The target is a secretion system C-terminal sorting domain-containing protein from a Poribacteria bacterium.

Target sequence: MSSETVYNYPNPFRSSQGTTFRYVANEEVEEITVQIFNLNGEPIGILRRNGDGDIKWPNPDLNFGLYVYQMEVQLGTGQTRTFQRLLQVE

Starting nanobody, numbered sequentially along the chain: QVQLVESGGGSVQAGGSLRLSCAASGYTENIVLMGWFRQAPGKEREGVAALITESSQKYYADSVKGRFTVSLDNAKNTVYLQMNSLKPEDTALYYCAALVTLRISRGLGGFKPYWGQGTQVTVSA

Structure prediction before any mutation:
């Protein structure tokens, strides 16, 4: 799979616009967790979903800047996959 | 735990180029982001360019897009900032930063930032 397996859209996004987190794979997904951090390492949000599908964050009320999110995907096999990506608020 | 050593700063005339380097040592296995920030006198520190070490995802501030390039040598745990077409507005103290993943026993992730000492870039008209 390409680097497009995990992403958010729009990115960059305005805080009032919100963004949507997506995991793309042909695997059974049990749970997806997205945890968001500022660049000081402070957690600023957590989003969860059972099963596969998009995770929407409709108005996070974030300041302009760069953030990091960590997506953890628990698969039906019991395996967990973890990804880190940049989140850009304009 | 993670040490960052910067080099490559200096003085140049507008239109010139500089290449900054930042070598990471210590517990580098858990670095997930490396990047460059800058602070000019009287201004807040701002992000310039960054990358996620395990992916191709990069960030550039609008003010530097098309002029600056961030890159990583994974074998050396060294991030570079190639700065072309420098402007007086780029004058600042440039800091290297790294984000390192933390282990949290309740399944929550976390990051700890590490910073270099900074290297001065001065661009004269």

Every structure here, and every gain, loss or tie, is computed rather than measured.

Mutating the binder's F to L at position 111 is predicted to leave affinity about the same. In the starting design, this CDR3 phenylalanine rests against target F37, V68 and Q84. Leucine keeps F37 and V68 but loses Q84, while binder L108 picks up target T33. The aromatic ring therefore seems dispensable when another hydrophobic group takes its place. The starting design remains the baseline.

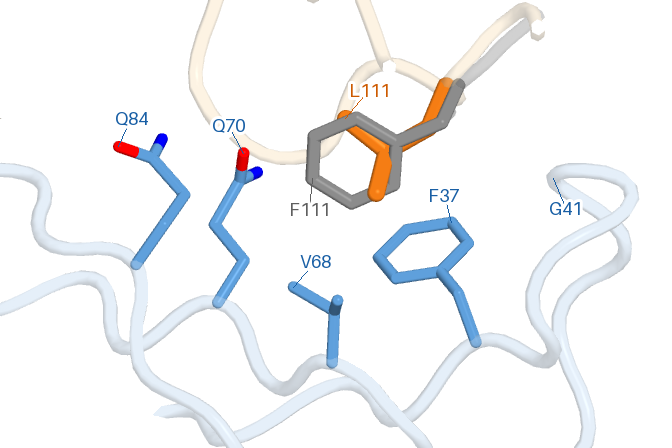
F to L at position 111 near target F37, V68 and Q84, with the old side chain in gray, the new one in orange and target residues in blue. In every panel, a dashed line is a polar contact in that particular model; some don't hold up in repeat predictions, and the text doesn't count them.

A variant combining V to D at position 32, Q to W at position 57 and T to H at position 101 is predicted to fall far below the baseline. It has no reliable modelled placement, so only the old contacts can guide us. Binder V32 lies against target Q84, and T101 grazes target Q70. Binder Q57 touches target R85 and L86 and hydrogen-bonds to the L86 backbone. Added charge or bulk could disturb any of these, and the mutations are dropped together.

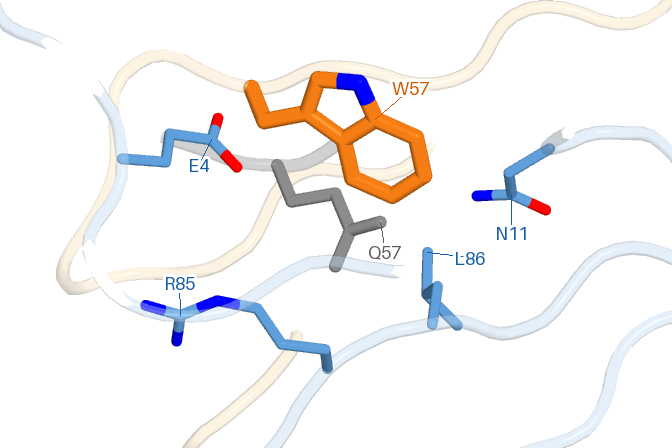
Q to W at position 57, with target E4, N11, R85 and L86.

The binder bearing P to I at position 113 is expected to engage the target less tightly than the baseline does. The CDR3 proline sits against target N40. Isoleucine meets target L39 instead, and binder L99 loses its own contact with L39. Proline restricts backbone shape, so it may hold this end of the loop in a useful position. It stays.

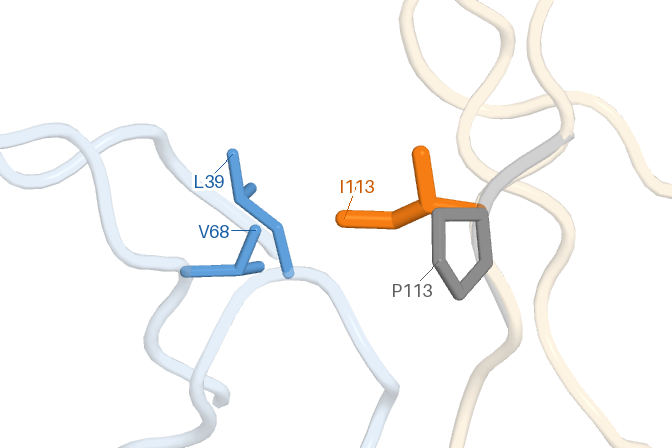
P to I at position 113 near target L39 and V68, with the old binder laid onto the new pose.

Incorporating G to S at position 109, F to R at position 111 and P to I at position 113 is predicted to reduce affinity sharply. No dependable complex emerges. The original glycine only brushes target Q35, F37 and Q70, whereas the phenylalanine covers the hydrophobic pair F37 and V68, where a charged arginine could be costly. The isoleucine is already unfavorable alone. Blame cannot be divided from this variant, and the baseline stands.

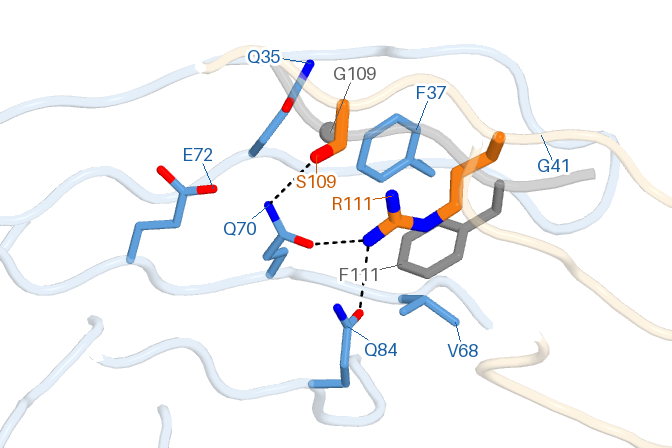
F to R at position 111 and G to S at position 109, with target Q35, F37, V68 and Q70.

With V to N at position 32, Q to I at position 57 and Y to L at position 59, the binder is computed to underperform the baseline by a wide margin. Its placement is too uncertain to read. The original residues line one stretch of target: V32 meets Q84, Q57 meets R85 and L86, and Y59 meets L66 and Q88. Isoleucine cannot make glutamine's side-chain hydrogen bond, and leucine offers less surface than tyrosine, but neither is isolated as the cause. None of the mutations is kept.

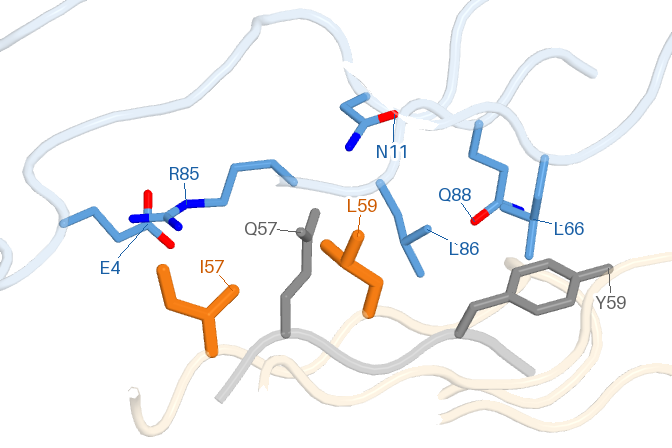
Q to I at position 57 and Y to L at position 59, with target L66, R85, L86 and Q88.

The binder carrying only G to S at position 109 is predicted to hold the target more tightly than the baseline does. Where glycine made glancing contact, serine hydrogen-bonds to target Q70 and uses its backbone to bond with target Q35. Its CDR3 neighbors join in: T101 bonds to target Q70, R103 forms a salt bridge with target E72, and the G107 backbone bonds to target R48. Binder L33 loosens from target L86, and F111 from target Q84.

Serine adds a hydroxyl and is less flexible than glycine, so it plausibly settles the loop against these polar residues. The earlier failure containing this serine probably came from its companion mutations. This variant becomes the baseline.

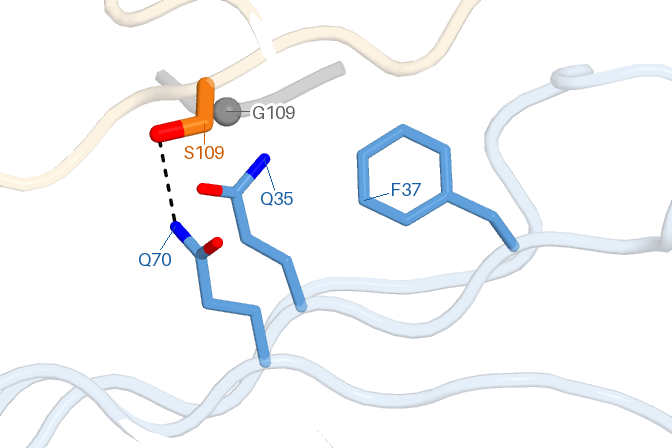
G to S at position 109, with target Q35, F37 and Q70.

Introducing L to I at position 33, I to P at position 52 and P to L at position 113 is expected to lower affinity greatly. The binder shifts on the target. Position 33 goes from light contact to resting against target R85 and L86, but position 52, which spanned target Q84, R85 and L86, keeps only R85. Position 113 again trades target N40 for L39.

Binder Q57 loses its hold on target L86, the bond from T101 to target Q70 disappears, and binder D62 comes near the like-charged target E90. New contacts from binder Y59 and F111 apparently do not compensate, and the baseline is unchanged.

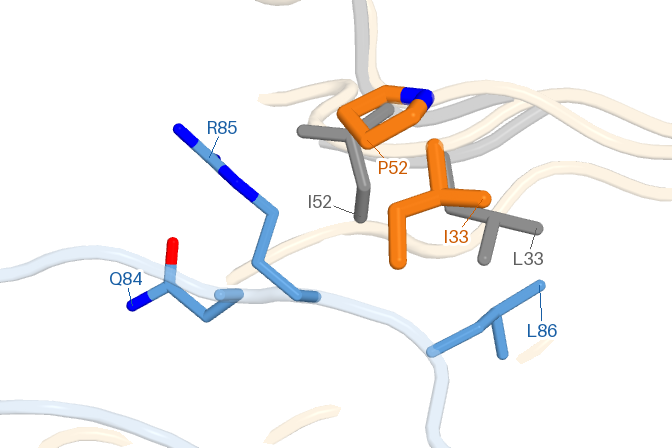
L to I at position 33 and I to P at position 52 near target Q84, R85 and L86, with the old binder laid onto the new pose.

Assessed with V to Y at position 32, the binder does far worse than the baseline in the prediction. This CDR1 valine nestles against target Q84, and with tyrosine no credible arrangement is found. The ring may simply be too large. The earlier aspartate and asparagine variants also fared badly, which is compatible with a need for a small nonpolar residue, though both carried other mutations. Valine is retained.

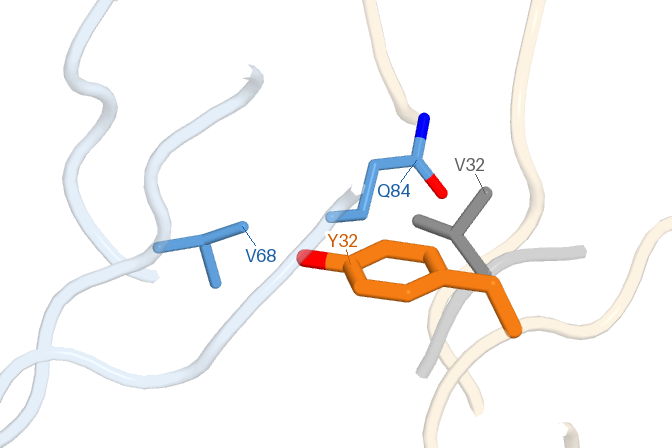
V to Y at position 32, with target V68 and Q84.

The binder bearing F to M at position 111 is modelled as engaging the target more tightly than the baseline does. Phenylalanine here contacts target F37, V68 and Q70, while methionine lies against target F37 and G41. The contacts alone do not explain the gain. A flexible, unbranched hydrophobic chain may fit this patch better than a rigid ring, although leucine's earlier tie came before S109 and is not a direct comparison. M111 joins S109 in the baseline.

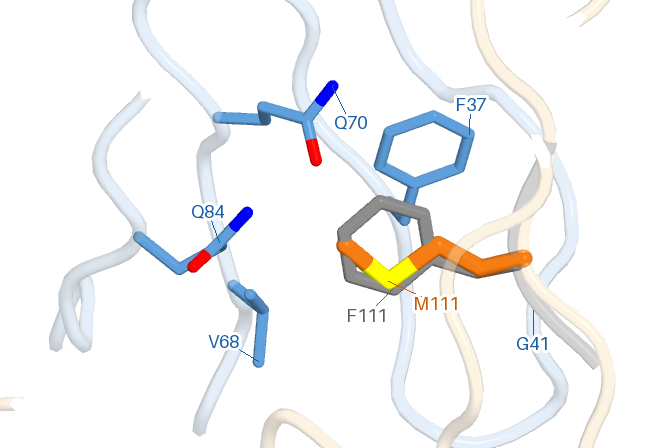
F to M at position 111, with target F37, G41, V68, Q70 and Q84.

Incorporating L to D at position 33, Q to P at position 57 and L to T at position 108 is predicted to weaken binding severely. The complex cannot be placed with any certainty. Binder L33 skims target L39, V68 and L86, a greasy setting for aspartate, and L108 skims target Q35, I46 and E72. Proline at 57 removes the group that bonds to the target L86 backbone and could distort CDR2. These explanations cannot be separated, and the variant is set aside.

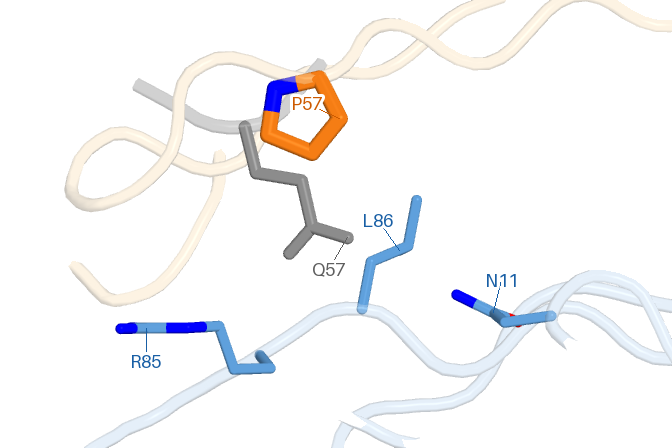
Q to P at position 57, with target N11, R85 and L86.

Given L to R at position 102, the binder is computed to perform much like the baseline. Neither residue makes lasting contact with the target, which probably explains why such a different side chain is tolerated. Binder I52 gains a contact with target V68, to no evident benefit, and the leucine stays.

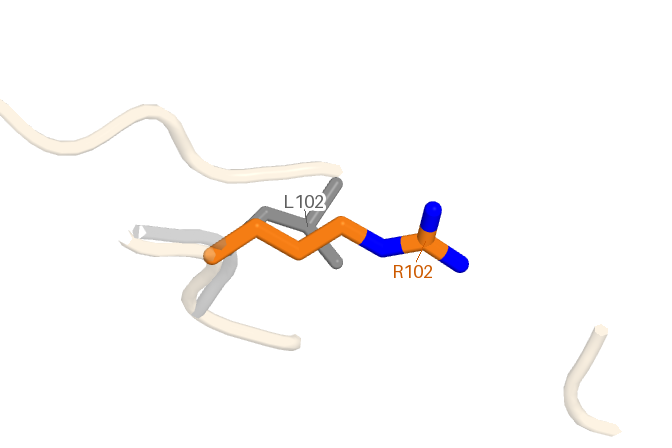
L to R at position 102, with no target residue close enough to be drawn.

The binder bearing I to Y at position 52, L to D at position 99 and L to M at position 108 is expected to bind far less tightly than the baseline. No trustworthy binding geometry results. Tyrosine may crowd the place where I52 meets target Q84, R85 and L86, and aspartate brings a charge to where L99 meets target L39 and V68. Position 108 had only faint contact and seems a less likely culprit. All are discarded.

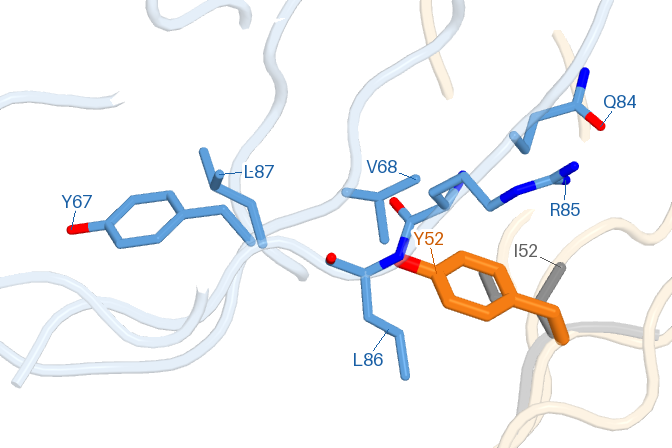
I to Y at position 52 near target Q84, R85 and L86, with the variant laid onto the earlier design's pose.

Changing L to F at position 108 is predicted to make little difference to affinity. Both side chains merely graze target Q35, I46 and E72. Extra hydrophobic surface seems to earn nothing when it stays at the rim of the interface, so the baseline keeps leucine.

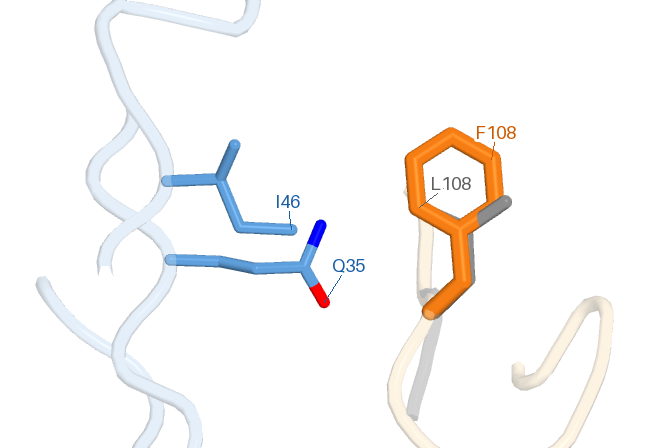
L to F at position 108, with target Q35 and I46.

A variant with E to S at position 54, S to N at position 55 and V to T at position 100 outperforms the baseline in the prediction. The local changes are subtle. S54 brushes target Q84 and R85, which glutamate did not steadily reach. N55 keeps a light touch on R85 but loses Q84, and position 100 has no sustained target contact either way.

Further off, binder R106 gains a salt bridge with target E31. The benefit may come indirectly through loop positioning, but no single mutation can take the credit. All three enter the baseline.

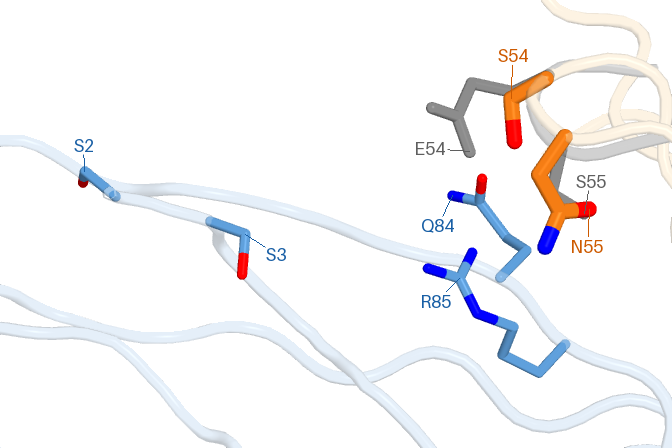
S to N at position 55 and E to S at position 54, with target S2, S3, Q84 and R85.

The binder bearing G to N at position 110 is expected to engage the target about as tightly as the baseline does. Asparagine, like glycine, only just reaches target F37. There appears to be room for a side chain but no polar partner for its amide, and glycine is kept.

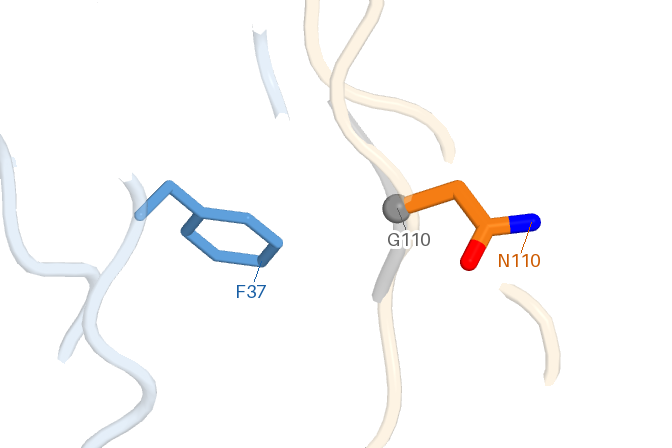
G to N at position 110, with target F37.

Incorporating Q to L at position 57 is predicted to reduce affinity. Leucine touches target E4 and R85 but gives up L86, including the hydrogen bond to its backbone. Binder L33 gains contact with target L86, and M111 with target Q70, yet the variant still falls short. With position 57 changed alone, the hydrogen bond looks valuable, consistent with the poor showing of variants containing tryptophan, isoleucine or proline here. Glutamine stays.

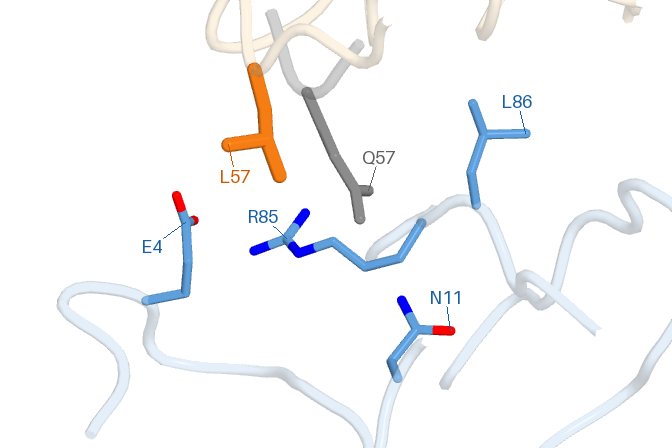
Q to L at position 57, with target E4, N11, R85 and L86.

Assessed with L to Y at position 99, the binder is computed to be on a par with the baseline. Leucine lies against target L39 and V68. Tyrosine keeps L39 and hydrogen-bonds to its backbone but loses V68, while binder L33 gains contact with target L86. The exchange appears to break even, so the mutation is not adopted.

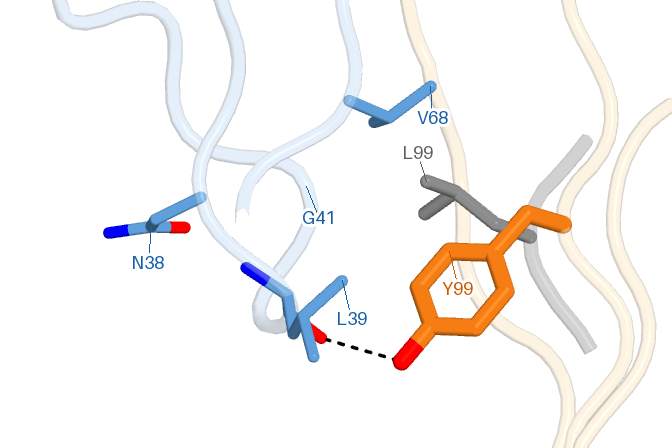
L to Y at position 99, with target N38, L39, G41 and V68.

The best design overall carries E to S at position 54, S to N at position 55, V to T at position 100, G to S at position 109 and F to M at position 111. It is predicted to be far better than the starting nanobody, and its interface is modelled with confidence.

Final sequence: QVQLVESGGGSVQAGGSLRLSCAASGYTENIVLMGWFRQAPGKEREGVAALITSNSQKYYADSVKGRFTVSLDNAKNTVYLQMNSLKPEDTALYYCAALTTLRISRGLSGMKPYWGQGTQVTVSA

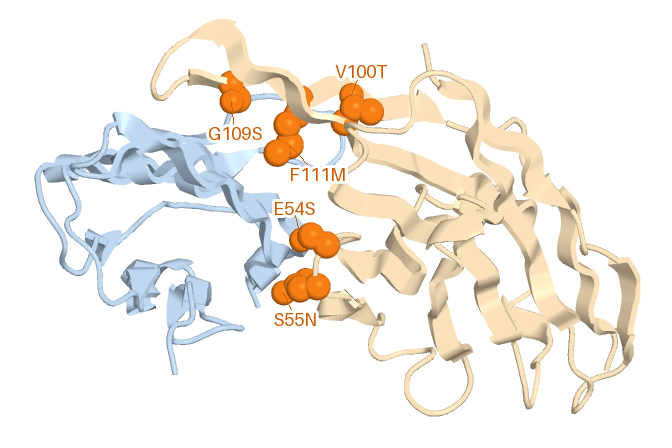
The whole final complex, with the target in pale blue, the binder in pale orange and the side chains that differ from the start as orange spheres.

The predictions favor a binder that covers the target's hydrophobic F37, L39 and V68 with nonpolar side chains. Methionine is the preferred residue at binder position 111, leucine or tyrosine serves at 99, and the binder's own framework F37 rests against target L39. Proline at 113 is favored beside target N40.

Along the target strand from Q84 to Q88, the predictions favor keeping binder V32, I52 and Y59 for close contact, and Q57 for its hydrogen bond to the L86 backbone. The evidence is direct for 32 and 57, while 52 and 59 are changed only in combinations.

The polar part of the site is best met by hydrogen bonds and complementary charge from CDR3. Binder S109 bonds to target Q35 and Q70, T101 to Q70, and the G107 backbone to R48 and E72. Binder R103 pairs with target E72, and R106 with E30 and E31. S54, N55 and T100 are favored as a set, while the substitutions tried alone at 102, 108 and 110 make little difference.

The predictions argue against a bulky ring at 32, losing the hydrogen bond at 57 and replacing the proline at 113. More tentatively, they also disfavor charged residues at 33, 99 and 111, where the binder faces the target's hydrophobic surface.